Researcher: The target is pyridoxamine 5'-phosphate oxidase: MCPAHGPGPDLAALVGRRLTGVVASWYSHEGERAADPVVVWLRDDRGGCTFVATGSDWCLIVADDRPHADVDLGEWGRLDVRDAPHDTPFAPHLGHPVLAAREEHTPLTGRTALELDFPTGTVRCESWDGDLRLTGTGTPR

The starting binder is an antibody Fv: VH: QVQLVQSGAEVKKPGSSVKVSCKASGYTFTKSAISWVRQAPGQGLEWIGGILVKRGRTNYNAKFQGRVTITVDKSTTTAYMELSSLRSEDTAVYFCARGANRPYHGALDVWGQGTTVTVSS VL: DIQMTQSPSSLSASVGDRVTITCKASQSVIKFLAWYQQKPGKAPKFLIYAASYLASGVPDRFSGSGSGTDFTLTISSLQPEDFATYFCQQYLRAPLTFGQGTKLEIK

This is the structural model for those sequences.
Amino acid sequence: MCPAHGPGPDLAALVGRRLTGVVASWYSHEGERAADPVVVWLRDDRGGCTFVATGSDWCLIVADDRPHADVDLGEWGRLDVRDAPHDTPFAPHLGHPVLAAREEHTPLTGRTALELDFPTGTVRCESWDGDLRLTGTGTPR
Amino acid sequence: QVQLVQSGAEVKKPGSSVKVSCKASGYTFTKSAISWVRQAPGQGLEWIGGILVKRGRTNYNAKFQGRVTITVDKSTTTAYMELSSLRSEDTAVYFCARGANRPYHGALDVWGQGTTVTVSS
Amino acid sequence: DIQMTQSPSSLSASVGDRVTITCKASQSVIKFLAWYQQKPGKAPKFLIYAASYLASGVPDRFSGSGSGTDFTLTISSLQPEDFATYFCQQYLRAPLTFGQGTKLEIK
């Protein structure tokens, strides 16, 4: 069973959609910003917006959802939500279609990774020890 | 398994202090927050405060500021809450709870079993 | 402080019923809202976070909705194990605050 968040969007439906924008949520506490985004939103040319984050159970959440405003968490820090065209491994893939999408699962956690192939390379989104980890693994095509 | 195991029940006199422990296991302790929440008999839940474990940063409910100290020992993966100048209205079950992954530190996804603290003359 | 108010304070229902519990925040919490289930003598159990995402192991008969100030927990077909007290909680900012609870009893 995927323990937390259901199947998310149909991965086949992502294929052929062109990546038109990336929005990211960045956590900071006492002026120290985390190096990696907490959440990304992937905008496409069909009006879709794919939310990618980690859940409380370490799983990878993939859902249809839209960016929120900045959030002040008080003494717990803050979330700043910004367009991120250049600040994630998705940057070289803006304007390019998704050629393929794949997921990885484990029995205990459910979804742990999503890989998206573009003509320009691959981005791997994974839950790594509870944090969102984005890596580019590809050579441009 | 992710698990929080708390120390045993305490009976205290007014004016004294209590220190409750919360032993965490089954996950990377330094990537979490630990909150303390209490529940008086027949009452709702009240947040006391919490700690971001990695840097030891605390955040207290103003109601308890000056009477509460929350600490961690990373080597034993244990959090502590000490409440001083106890009064009869501090009689409650005290829970530790893990704050979820960033940014969800305030969502409390794993709870200890609770520690009953009774304050009576 | 952000005050959380639940409705109703208690309700009686039968197995198989659809149950709706509401939670209202005194100011917007966006979607930074969690739901918990608590049985007598037990710790609260994490049900839902971010208003609508189910926690691990929570049956799909539970759902959450809402944003801003008005939130709803729904149990689509009540089961015997669902009789408990339910709390909402905002986590937009400190102090973290809980609703007063809704006790769900068997009719």

How does it sit on the target?

Modeller: The structures and all changes in binding here are predictions, not measurements. H: and L: mark the antibody's heavy and light chains, target residues have no prefix, and numbering runs sequentially along each chain.

The heavy chain meets acidic residues with positive charges: H:Lys31 pairs with Asp129 and Asp131, H:Arg55 with Glu32, and H:Arg57 with Glu30. H:Arg102 pairs with Asp131 and lies against Tyr27. H:Trp47, H:Leu52 and H:Asn59 gather around Trp76. On the light chain, L:Phe32 and L:Leu92 rest on Val71, while L:Tyr49 and L:Tyr53 cover a patch including Phe51, Ile61 and Ala63.

Researcher: What does H:Arg102Tyr + L:Phe32Ser + L:Leu92Phe do?

Modeller: It gives a poorer predicted binder than the start. The mutations remove the charge facing Asp131 and alter both side chains on Val71. The antibody cannot be placed reliably, so its new contacts are unknown, and this design alone cannot apportion blame.

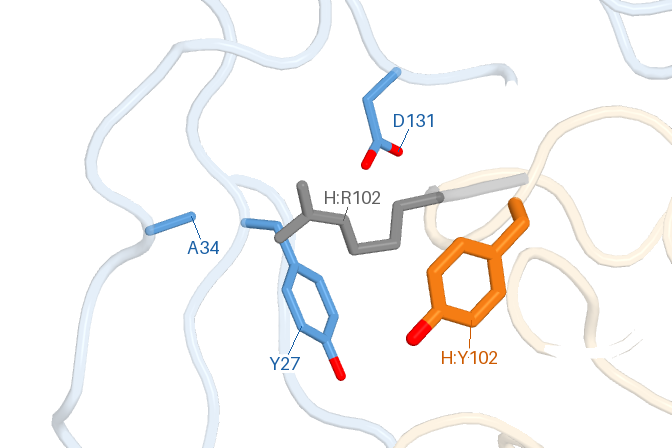
H:Arg102Tyr, with the old side chain gray, the new one orange, and target residues Tyr27, Ala34 and Asp131 blue. In every panel, a dashed line is a polar contact in that particular model; only those that persist from model to model count as bonds in the text.

Researcher: And L:Phe32Ser by itself?

Modeller: That scores below the start too. This CDR-L1 ring covers Val71, and a small, polar serine probably cannot replace that hydrophobic contact, though there is no dependable pose to confirm it.

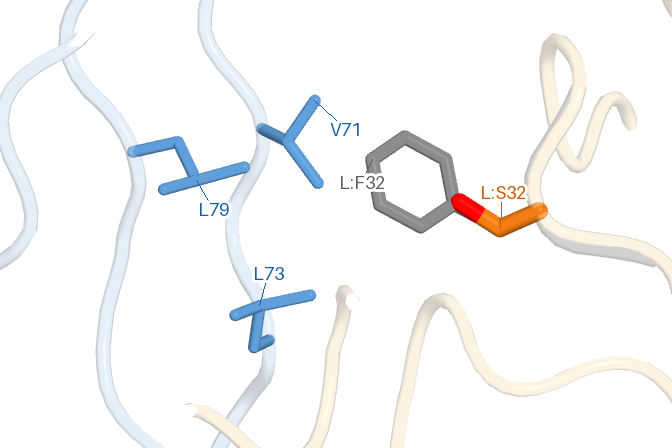
L:Phe32Ser laid onto the earlier pose, with target Val71, Leu73 and Leu79.

Researcher: What about H:Thr58Val in CDR-H2?

Modeller: By the model, it is less likely to bind than the start. The threonine only grazes Glu75, and swapping its hydroxyl for a methyl leaves the placement uncertain. So faint a contact does not explain the loss.

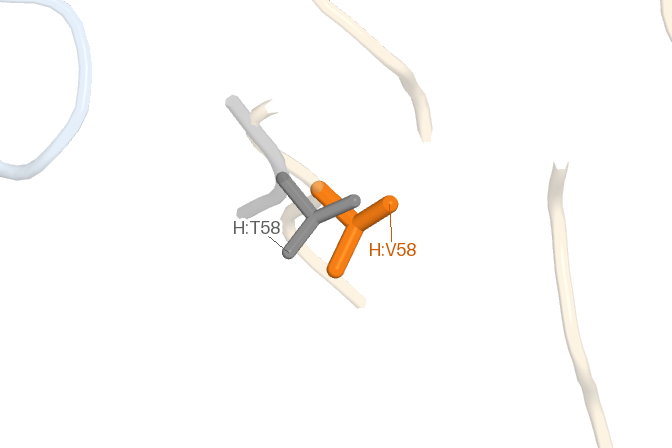
H:Thr58Val, with no target residue close enough to draw.

Researcher: How does H:Lys31Asn + H:Pro103Phe fare?

Modeller: It scores below the start, which remains the working design. Asparagine cannot keep the salt bridges to Asp129 and Asp131, and phenylalanine puts a bulky ring where the CDR-H3 proline meets Leu79. Either could be responsible, and no trustworthy pose emerges.

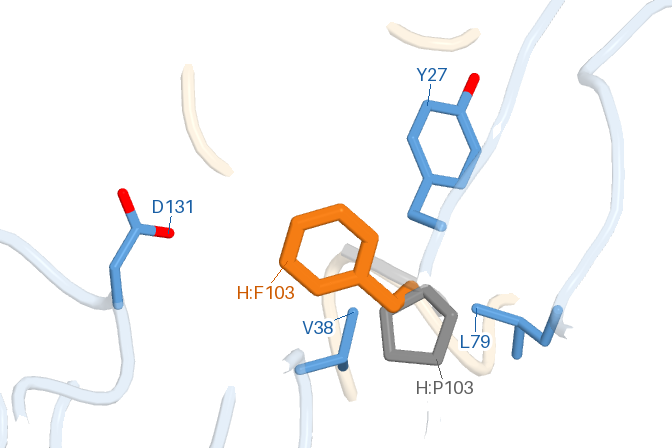
H:Pro103Phe with target Tyr27, Val38, Leu79 and Asp131.

Researcher: What happens with H:Gly50Thr?

Modeller: It is a better predicted binder and becomes the working design. This CDR-H2 glycine only brushes Trp76, and the threonine has no consistent contact, but the antibody shifts. H:Arg57 gains a hydrogen bond to His29 and H:Asn59 one to Glu75, H:Pro103 moves from Leu79 to Tyr27, and H:Leu52 leaves His29. The benefit may come from this reseating.

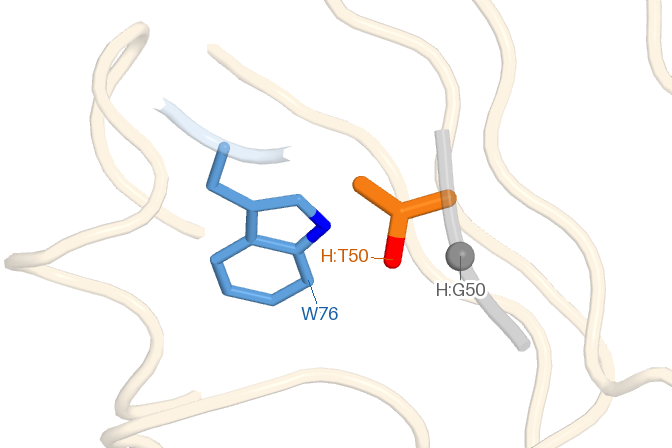
H:Gly50Thr with target Trp76.

Researcher: And L:Phe32Val + L:Arg93Asn on that background?

Modeller: The pair scores far below the working design. In CDR-L3, L:Arg93 engages Asp72 through a salt bridge and a hydrogen bond to its backbone, and leans on Leu73. Asparagine lacks that charge and reach, while valine takes away the ring over Val71. Both losses plausibly matter, but the new arrangement is unresolved.

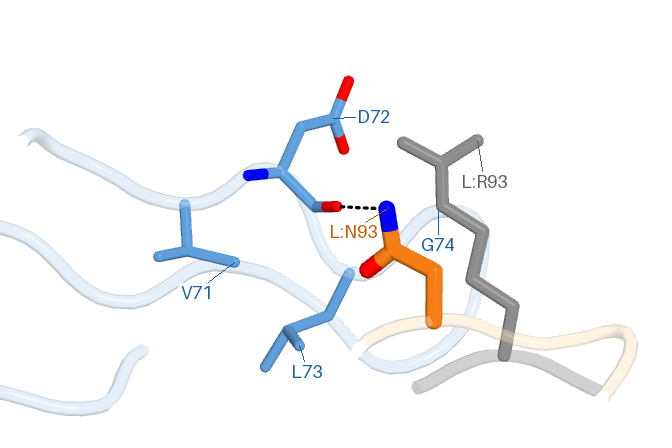
L:Arg93Asn with target Val71, Asp72, Leu73 and Gly74.

Researcher: What comes of H:Thr58Ala + H:His105Tyr?

Modeller: This design is more likely to bind, by the model, and both mutations carry forward. Position H:58 makes no lasting contact before or after. In CDR-H3, the tyrosine lightly reaches Tyr27 and Trp76, where histidine had no stable partner. H:Arg102 settles against Tyr27, H:Pro103 against Leu79 and H:Arg57 against Glu30, although the hydrogen bonds to His29 and Glu75 go. The larger ring may suit these aromatic neighbours, but neither mutation is tested alone.

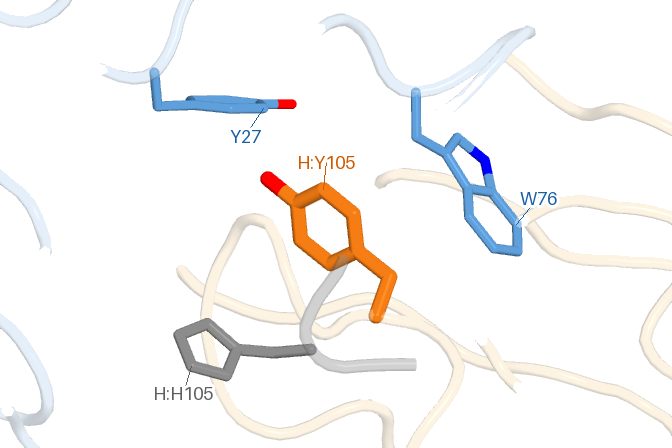
H:His105Tyr with target Tyr27 and Trp76, the old binder laid onto the new pose.

Researcher: What does H:Arg102Tyr do on its own?

Modeller: It makes a far poorer predicted binder than the working design. Here the arginine lies against Tyr27, whereas the tyrosine version finds no convincing position. A long, positive side chain probably suits this spot near Asp131, even though the working design shows no steady salt bridge there.

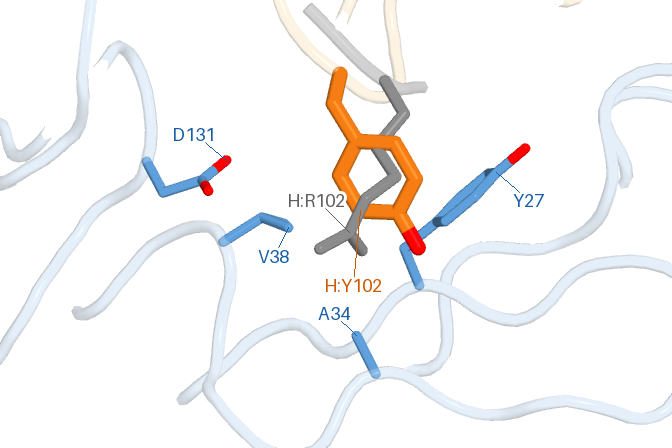
H:Arg102Tyr with target Tyr27, Ala34, Val38 and Asp131.

Researcher: And L:Tyr53Phe in CDR-L2?

Modeller: It scores about level with the working design and is not kept. Tyrosine contacts Gly6 and Ile61, phenylalanine contacts Phe51 and Ile61, and H:Ala100 now meets Ser56. The hydroxyl seems dispensable on this largely hydrophobic patch.

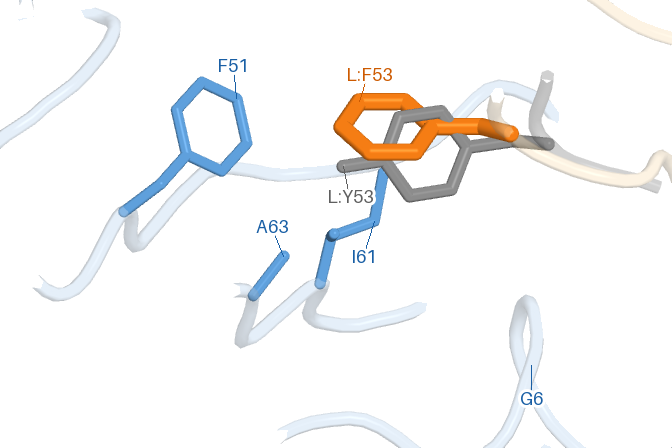
L:Tyr53Phe with target Gly6, Phe51, Ile61 and Ala63.

Researcher: How about H:Arg57Lys + L:Lys31Arg + L:Leu96Trp?

Modeller: That is a poorer predicted binder than the working design. H:Lys57 keeps the salt bridge to Glu30, L:Arg31 skims Asp65 as the lysine did, and L:Trp96 takes the leucine's place against Trp76. H:Ala100 gains contact with Ser56. These contacts offer no clear reason for the drop.

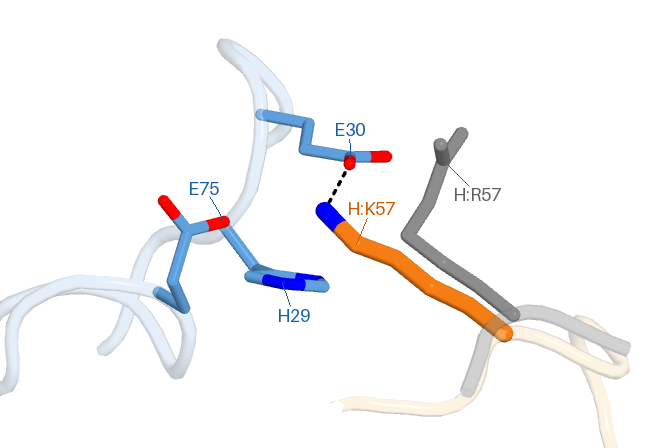
H:Arg57Lys with target His29, Glu30 and Glu75.

Researcher: What about H:Lys54Ile + H:Asn101His + L:Tyr53Phe?

Modeller: It scores above the working design and replaces it. In CDR-H3, the asparagine hydrogen-bonds to the backbone of Gly55 and Gly130. Histidine instead bonds to the backbone of Thr54 and lies along Gly55 and Ser56. Position L:53 again trades Gly6 for Phe51, H:54 has no regular partner either way, and H:Arg57 loses its packing against Glu30 but keeps the salt bridge. Since L:Tyr53Phe alone is neutral, the histidine is a plausible contributor, but its effect is not isolated.

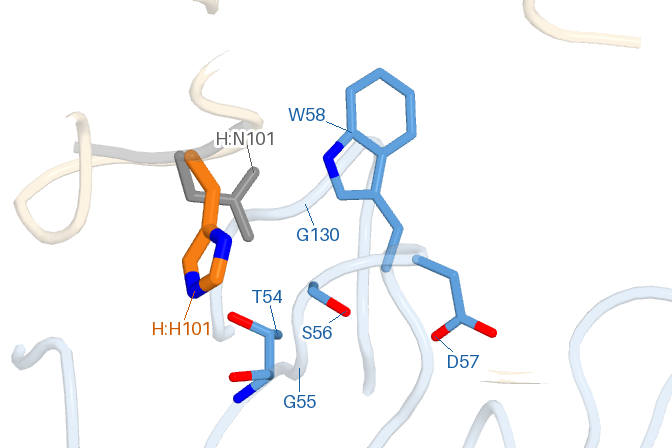
H:Asn101His with target Thr54, Gly55, Ser56 and Gly130.

Researcher: And H:Arg102Tyr + L:Lys31Arg + L:Leu92Phe?

Modeller: By the model, it is far less likely to bind. In the working design, H:Arg102 touches Tyr27 and pairs with Asp131, L:Lys31 pairs with Asp65, and L:Leu92 skirts Val71, Asp72 and Leu73. The variant has no reliable pose. H:Arg102Tyr is the chief suspect, given its effect alone.

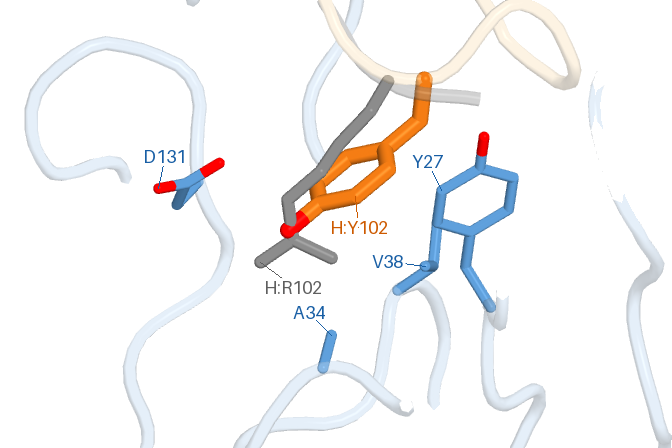
H:Arg102Tyr amid target Tyr27, Ala34, Val38 and Asp131.

Researcher: What does the reversion H:Thr50Gly do?

Modeller: It scores far below the working design. By now the threonine sits against Trp76, which glycine hardly reaches. H:Ala33 picks up contact with that ring, but H:Asn59 loses its hydrogen bond to it, H:Tyr27 leaves Trp58, and L:Ser56 leaves Asp57. This suggests that one small side chain helps seat both chains.

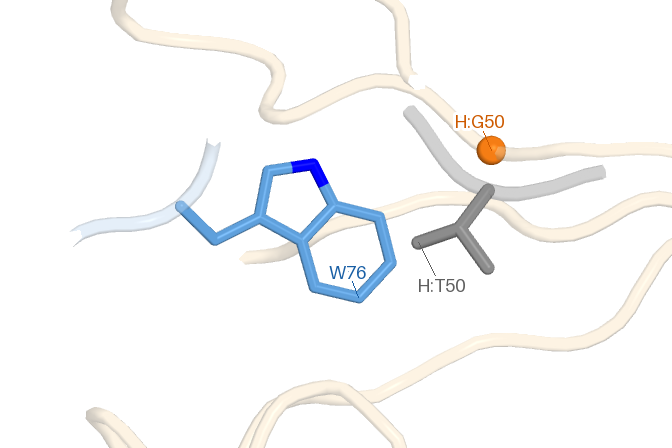
H:Thr50Gly with target Trp76.

Researcher: And H:Thr50Gly + H:Arg57Lys + H:Ala100His?

Modeller: This is a far poorer predicted binder than the working design. Position H:50 loses Trp76, while H:Lys57 preserves the salt bridge to Glu30. The backbone hydrogen bond from H:Ala100 to Trp58 gives way to a glancing histidine contact with Ser56. The reversion alone costs heavily, so the others' share is unclear.

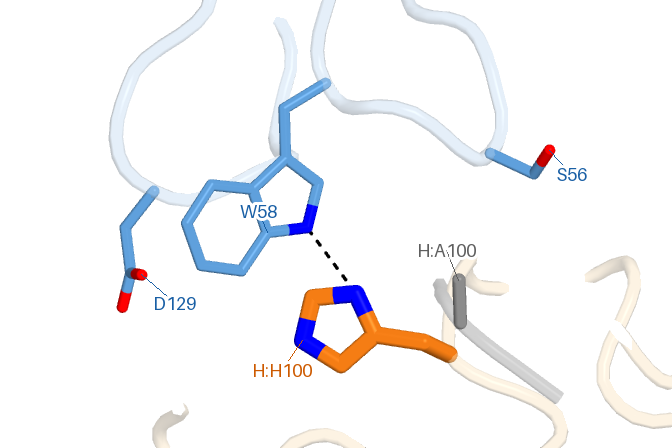
H:Ala100His with target Ser56, Trp58 and Asp129.

Researcher: Which design is best overall?

Modeller: The one carrying H:Gly50Thr + H:Lys54Ile + H:Thr58Ala + H:Asn101His + H:His105Tyr + L:Tyr53Phe. It is a far better predicted binder than the start, and its interface is modelled with confidence.

Its sequence is: VH: QVQLVQSGAEVKKPGSSVKVSCKASGYTFTKSAISWVRQAPGQGLEWIGTILVIRGRANYNAKFQGRVTITVDKSTTTAYMELSSLRSEDTAVYFCARGAHRPYYGALDVWGQGTTVTVSS VL: DIQMTQSPSSLSASVGDRVTITCKASQSVIKFLAWYQQKPGKAPKFLIYAASFLASGVPDRFSGSGSGTDFTLTISSLQPEDFATYFCQQYLRAPLTFGQGTKLEIK

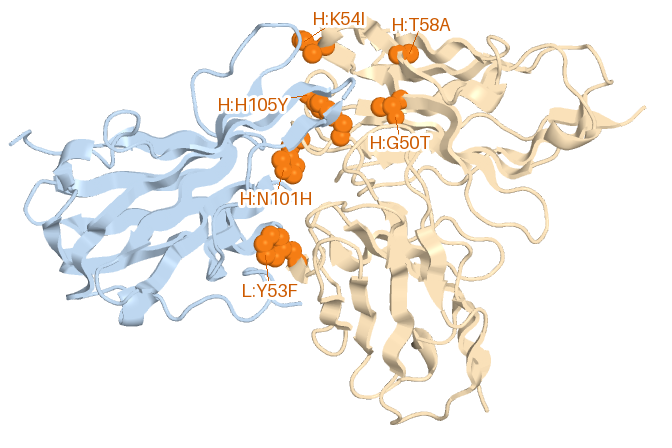
The final complex, with the target pale blue, the binder pale orange, and side chains that differ from the start as orange spheres.

Researcher: What does this target want from a binder?

Modeller: The predictions favor positive side chains facing its acidic residues: H:Lys31 at Asp129 and Asp131, H:Arg55 and H:Arg57 around Glu30 and Glu32, L:Lys31 at Asp65, and especially H:Arg102 by Tyr27 and Asp131.

They also favor a snug surround for Trp76, with threonine at H:50 joined by H:Leu52, H:Asn59, H:Tyr105 and L:Leu96. Aromatic rings suit the hydrophobic patches, with L:Phe32 on Val71 and either phenylalanine or tyrosine at L:53 on Ile61. H:His101 fits along the backbone from Thr54 to Ser56, though it, like H:Tyr105, is supported only in combination.

The predictions argue against glycine at H:50, valine at H:58, tyrosine at H:102 and serine at L:32, each of which scores lower as a single mutation. Removing the charge at H:31 or L:93 also looks risky, on the weaker evidence of combined mutations.